# Mutating a helical minibinder against a DUF4188 protein

The target was a DUF4188 domain-containing protein from Alphaproteobacteria, and the sequence used may represent one domain of it. Its binding site combined helices bearing hydrophobic residues and arginines with neighbouring strands and a tryptophan-containing loop.

Target sequence: MQGEVARRVTVNVSAWPDMVMVLLGFRVGALRGLPSFLSIGRGLAAIRRSPPDGLLHSDGGLYAWNHVGIRQYWRDLESLEAFTRSEPHGGWWREFLADRHGNGFWHEAYSARGGMEAIYVDMPEPPGLGAFAPPMAAQGRMLSSRGRLGR

Starting binder, 73 residues: MKTIEEQLEELAQEYIERFGPKISDLLDMLKVARAMADRGADSKDGKKFARAVFKYLIKEFKKEIEEKKKEEQ

The two are predicted to dock like this:
Amino acid sequence: MQGEVARRVTVNVSAWPDMVMVLLGFRVGALRGLPSFLSIGRGLAAIRRSPPDGLLHSDGGLYAWNHVGIRQYWRDLESLEAFTRSEPHGGWWREFLADRHGNGFWHEAYSARGGMEAIYVDMPEPPGLGAFAPPMAAQGRMLSSRGRLGR
Amino acid sequence: MKTIEEQLEELAQEYIERFGPKISDLLDMLKVARAMADRGADSKDGKKFARAVFKYLIKEFKKEIEEKKKEEQ
Repeated sequence: MQGEVARRVTVNVSAWPDMVMVLLGFRVGALRGLPSFLSIGRGLAAIRRSPPDGLLHSDGGLYAWNHVGIRQYWRDLESLEAFTRSEPHGGWWREFLADRHGNGFWHEAYSARGGMEAIYVDMPEPPGLGAFAPPMAAQGRMLSSRGRLGR
Repeated sequence: MKTIEEQLEELAQEYIERFGPKISDLLDMLKVARAMADRGADSKDGKKFARAVFKYLIKEFKKEIEEKKKEEQ
């Protein structure tokens, strides 16, 4: 006989009307990519321990043994953008774009104010939106989250 | 003879016992590394990656322990 009663709790999110949730992932395709993966991973762990202004929460999991996923909740798009321009993130991004070492990266952003956008870099099988939405070249204004959101 | 996994776990435990349960990115990375190793346990490539990650963490734990010892002087 099952005797446990389910405990149901909800949350009040009205204090965060501009929240942006970001799903991102990093996939290691070859051993040569492992140093870059570990360096970025250590930086992300440090960010979770000492969060930047506007990072409300970060958690993560695995899509596969070589594919880590991270979920972040940001107060607003402006705080997310400030972080992405700051160090160490700027350095990670510059080094990654210069040489992926067989690694892939993606993110998808969902805004409480409406809209969604995604970017996929060297992902052989894009997840999420990329699994069903038609691909298009990321160029010009489409190279930034703000541009892809139409803002 | 101790496996790389056993060596890493002993170093992590030594770190905690010596320096306390401090906030450390290496301990967070160890948690992820264990999960990756579990998910890749039935894969030749997965085991190879896990070994490389564990070797990296052993090196970093040893380095951090030595650095903290110098700070105690």

All structures and effects reported here were computed, and none was measured. Each round mutated the current lead, initially the starting binder, and compared the variant with it. Residues belong to the binder unless identified as the target's.

## 1. D45L/G46L

Both mutations lay in helix 3, where D45 packed against target W65 and G46 only grazed it. For the D45L/G46L variant, predicted affinity fell far below that of the current lead. No reliable binding geometry emerged. Two leucines may have crowded the tryptophan, although their effects could not be separated.

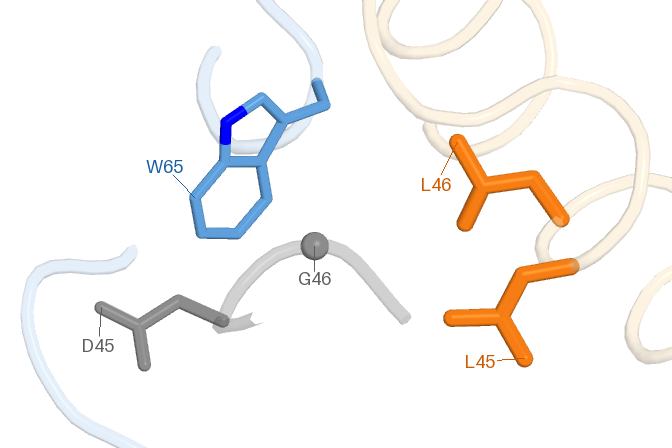
D45L/G46L near target W65, with old side chains in gray, new ones in orange and target residues in blue. Dashes in these pictures mark polar contacts in a single prediction; the text counts only contacts that most of the models share.

## 2. I23A

I23, in the loop before helix 2, rested against target R49. Predicted affinity after I23A stood about level with that of the current lead, which was retained. Alanine made only marginal contact with target R49, while M36 gained contact with target N66. The bulk of isoleucine therefore seemed dispensable here.

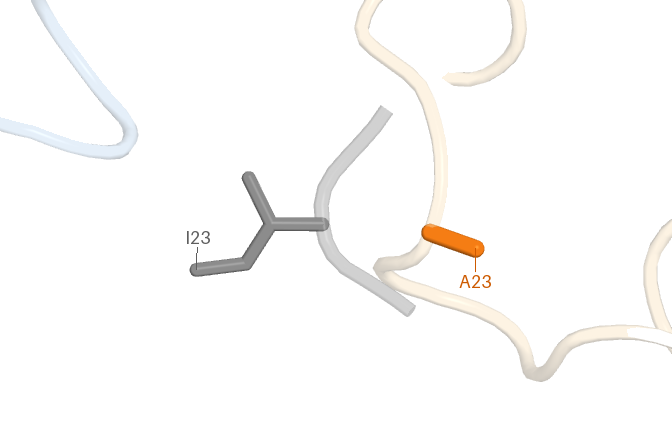
I23A, with no target residue close enough to be drawn.

## 3. S43E

S43, in the loop between helices 2 and 3, lay at the edge of contact with target W65. S43E appeared highly detrimental to predicted binding, and the variant could not be placed on the target with confidence. A longer, charged side chain may have fitted poorly beside the tryptophan or disturbed the turn between the helices.

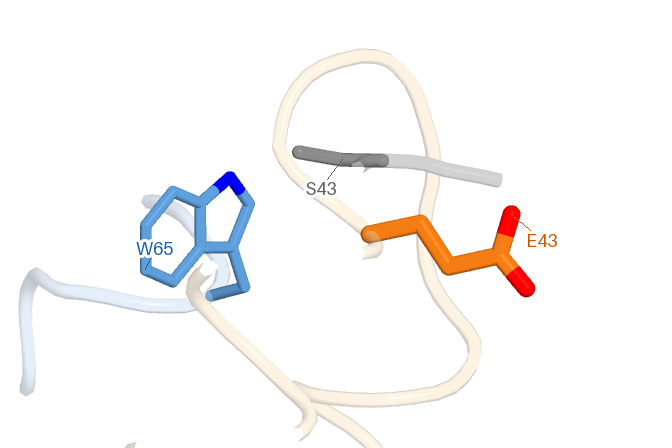
S43E beside target W65, with the variant laid onto the earlier design's pose.

## 4. R39M/E64S

R39, in helix 2, hydrogen-bonded to the backbone of target L62 and Y63 and packed against target W65. E64, in helix 3, formed a salt bridge with target R42. For the R39M/E64S variant, computed affinity dropped sharply relative to the current lead. The modelled complex was too uncertain to assign contacts. Methionine cannot supply arginine's side-chain hydrogen bonds and serine cannot form a salt bridge, so either mutation could have been responsible.

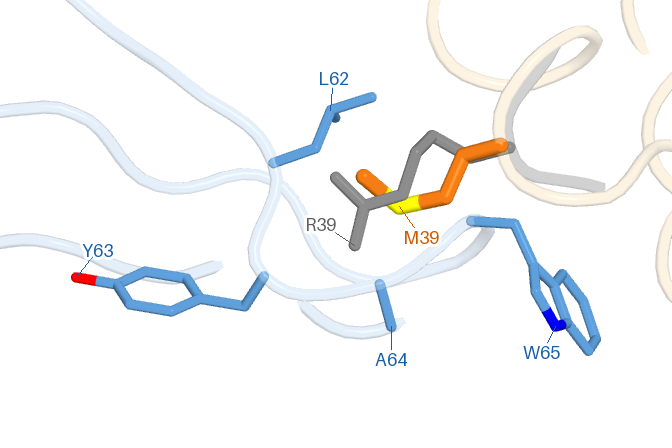
R39M beside target L62, Y63, A64 and W65.

## 5. F49Y

F49, in helix 3, packed among target V28, L31 and W65. Predicted affinity after F49Y stood below that of the current lead. Tyrosine kept those contacts, reached target A30 and L34, and hydrogen-bonded to the backbone of target L31. These additions did not explain the decline. One possibility was that burying a hydroxyl in this hydrophobic patch cost more than the hydrogen bond returned.

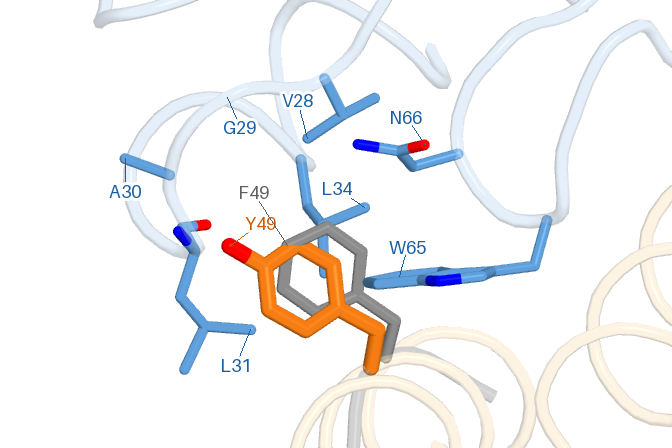
F49Y among target V28, A30, L31, L34 and W65.

## 6. G46L

This round changed only G46, the helix 3 glycine that skimmed target W65. G46L appeared strongly detrimental to modelled binding, leaving no dependable pose. It was thus sufficient to produce a loss like that of round 1, and the effect of D45L remained unknown. There was probably too little room for leucine at this position.

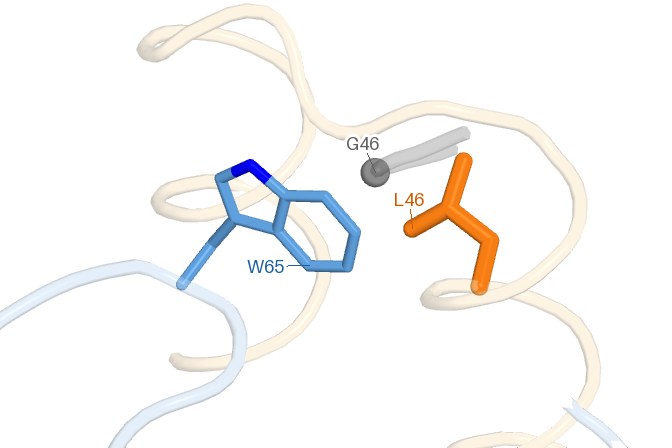
G46L beside target W65, with the variant laid onto the earlier design's pose.

## 7. L26K/Y56P

L26, in helix 2, lay against target R42, and Y56, in helix 3, against target L38. For the L26K/Y56P variant, expected affinity fell steeply relative to the current lead. No binding mode was confidently predicted. Lysine would bring positive charge near the target arginine, and proline tends to break a helix, so both were plausible causes.

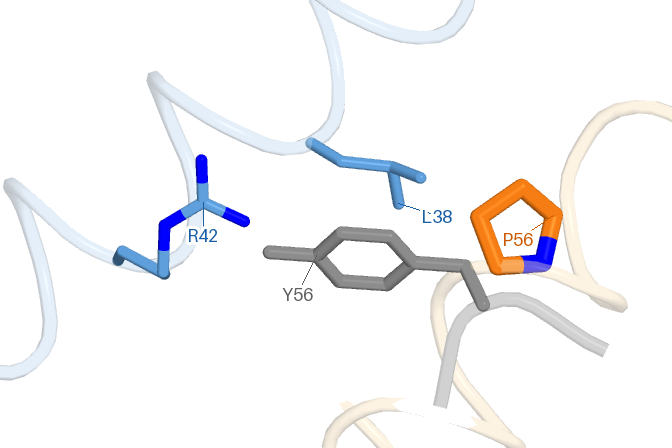
Y56P near target L38 and R42.

## 8. R39A/Y56E

These mutations replaced R39, which engaged target W65 and the backbone of target L62 and Y63, and Y56, which touched target L38. Predicted affinity after R39A/Y56E stood above that of the current lead, and both were carried forward.

A39 still packed against target W65 without the hydrogen bonds, and E56 retained contact with target L38. M29 exchanged target L38 for F37, M36 reached target N66, and A52 met target L31. Smaller side chains may have let the helices settle differently, and the added negative charge may have suited the arginine-rich site. Neither mutation could be credited alone, but the R39 hydrogen bonds were evidently dispensable in this combination.

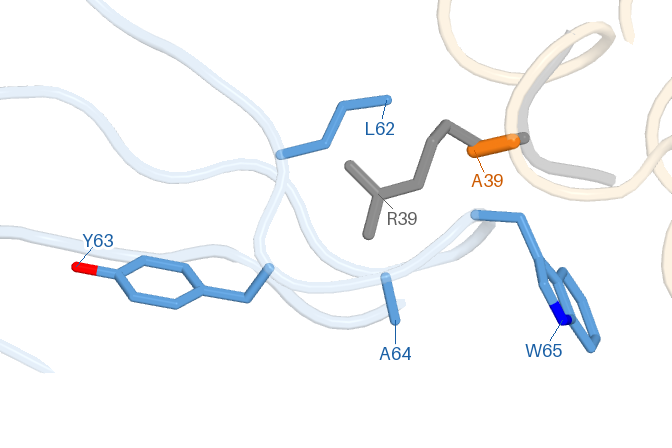
R39A beside target L62, Y63, A64 and W65.

## 9. D28A/F49I

In the current lead, D28 of helix 2 packed against target A45 and formed a salt bridge with target R49, while F49 contacted target V28, L34, W65 and N66. D28A/F49I appeared severely detrimental to predicted binding, and no trustworthy arrangement of the complex was obtained. The pair removed both a charge partner and an aromatic ring, either of which could have mattered.

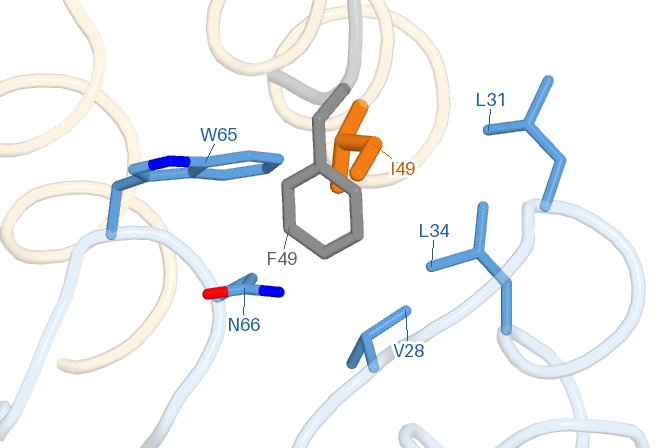
F49I among target V28, L31, L34, W65 and N66.

## 10. F49K

F49 was next mutated alone, within its patch of target V28, L34, W65 and N66. For the F49K variant, predicted affinity fell far short of the current lead's. Its position on the target was unresolved. A flexible, charged lysine was probably ill suited to this largely nonpolar surface, consistent with the smaller penalty for the less polar tyrosine.

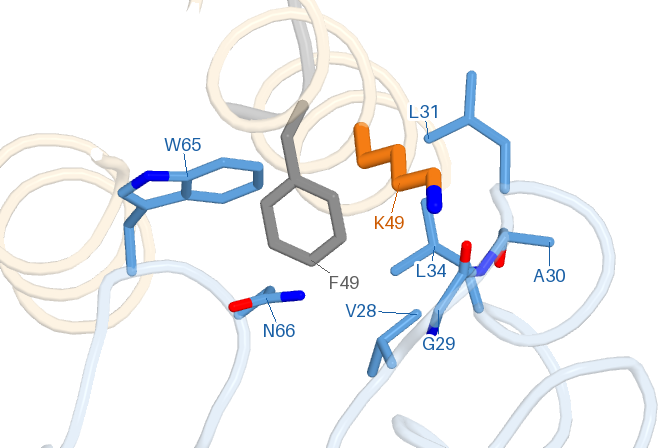
F49K among target V28, L31, L34, W65 and N66, with the variant laid onto the earlier design's pose.

## 11. V32I/S43Y

V32, in helix 2, made only slight contact with target V68, as did the loop residue S43 with target W65. Computed affinity after V32I/S43Y stood far below that of the current lead, with no credible pose. Both mutations added bulk. Together with S43E, the result suggested limited room at position 43, although V32I may also have contributed.

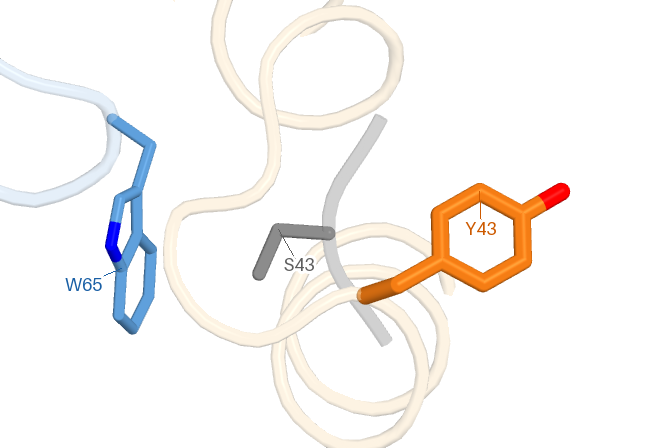
S43Y beside target W65.

## 12. V53L

V53, in helix 3, packed against target L34 in the current lead. V53L appeared beneficial to predicted binding and was adopted. Leucine kept that contact and extended to target F37 and L38. Elsewhere, M36 gained contact with target W65, and K48 with target L31. The longer side chain probably filled the hydrophobic face of the target helix more completely, and leucine also favors helices more than valine does.

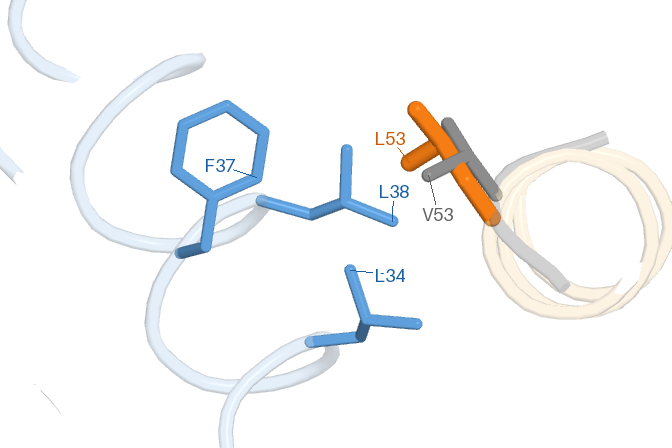
V53L against target L34, F37 and L38.

## 13. I23P/D28E

By this stage, the loop residue I23 had no persistent target contact, while D28 touched target A45 and paired with target R49. For the I23P/D28E variant, predicted affinity rose relative to the current lead, and both mutations were kept. P23 packed against target R49. E28 retained target A45 but formed its salt bridge with target R48. Proline may have stiffened the loop, and glutamate's extra reach may have improved charge pairing, but their contributions were not isolated.

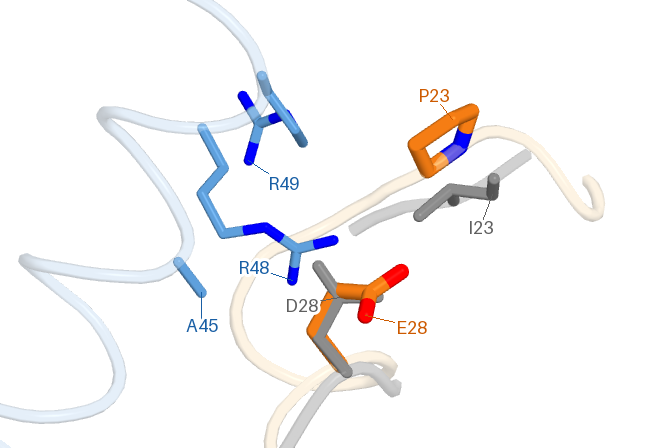
I23P/D28E near target A45, R48 and R49.

## 14. A39K/E56Y

A39 rested on target W65, and E56 now lay against target L34 and P35. Expected affinity after A39K/E56Y stood below that of the current lead. K39 contacted target L62, A64 and W65, and Y56 contacted target P35 and L38, but L53 lost target F37. The pair roughly reversed round 8 in size and charge, supporting the inference that less bulk or more negative charge was preferable across these positions.

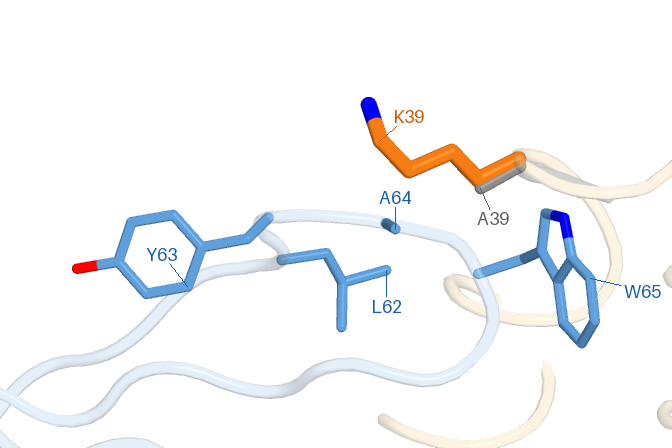
A39K beside target L62, Y63, A64 and W65.

## 15. L26F/E56K

L26 packed against target R42, and E56 against target L34 and P35. L26F/E56K appeared markedly detrimental to modelled binding. F26 had no lasting target contact, and K56 lay against target P35 and L38. M29 lost target F37, and L57 lost target L38. A poorly fitting ring or charge reversal near the target's arginines could each have loosened the interface.

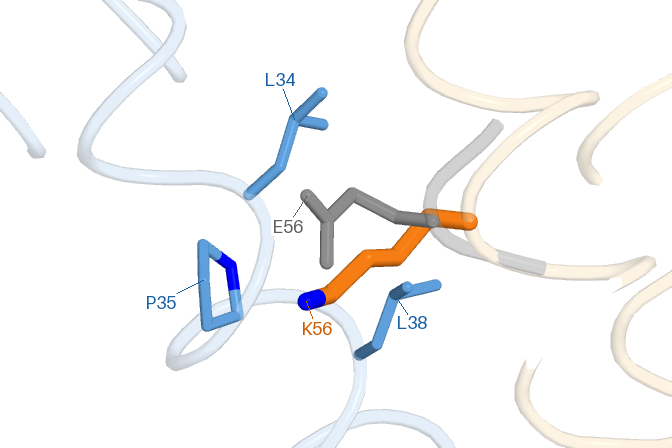
E56K near target L34, P35 and L38.

## 16. L26E/F49V

L26 bordered target R42, while F49 spanned target V28, L34, W65 and N66. For the L26E/F49V variant, predicted affinity fell greatly relative to the current lead. Despite its complementary charge, E26 made no stable target contact, and V49 touched only target L31 and W65. E56 shifted from target P35 to L38, and both D25 and E64 lost their salt bridges with target R42. Valine may have underfilled the hydrophobic patch, while E26 may have repelled nearby binder acids.

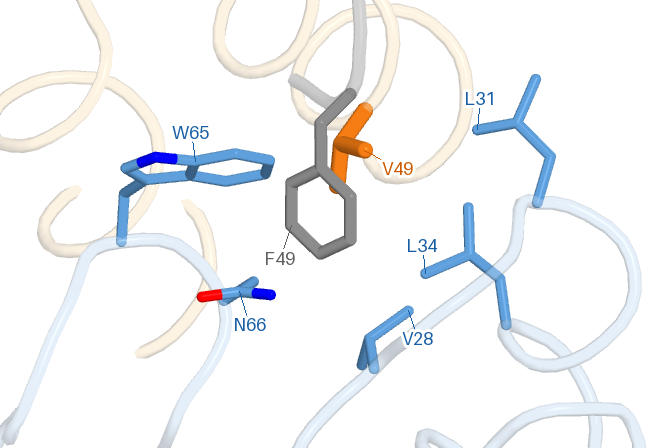
F49V among target V28, L31, L34, W65 and N66.

## The resulting design and the target's preferences

The best design came from round 13 and carried I23P/D28E/R39A/V53L/Y56E. Its interface was confidently modelled, and its predicted affinity far exceeded that of the starting binder.

Final binder: MKTIEEQLEELAQEYIERFGPKPSDLLEMLKVARAMADAGADSKDGKKFARALFKELIKEFKKEIEEKKKEEQ

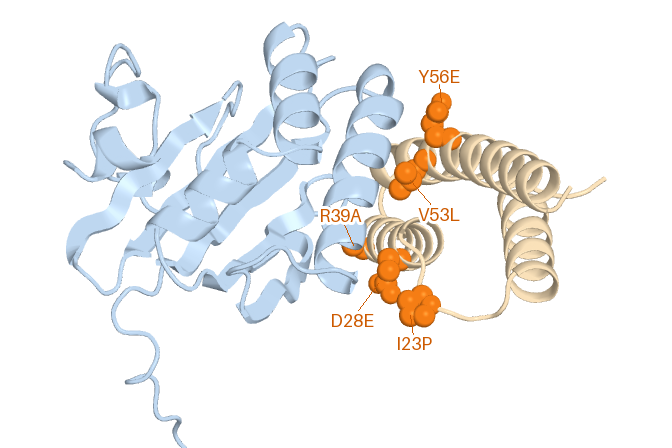
The final complex, with the target in pale blue, the binder in pale orange and side chains differing from the start as orange spheres.

The predictions favored a hydrophobic centre, with phenylalanine at 49 against target V28, L34 and W65, and leucine at 53 against target L34, F37 and L38. M29, M36 and L57 completed this surface but were never varied. Acidic residues faced the target's arginines: D25, E60 and E64 paired with target R42, D25 also with target R49, and E28 with target R48. A39/E56 and P23/E28 were supported only as pairs, and every variant replacing L26 fared worse, though each carried a second mutation.

The predictions argued against polar or charged side chains at 49, and against enlarging S43 or G46 beside target W65. With less certainty, they also disfavored smaller aliphatic residues at 49 and lysine or proline at 56.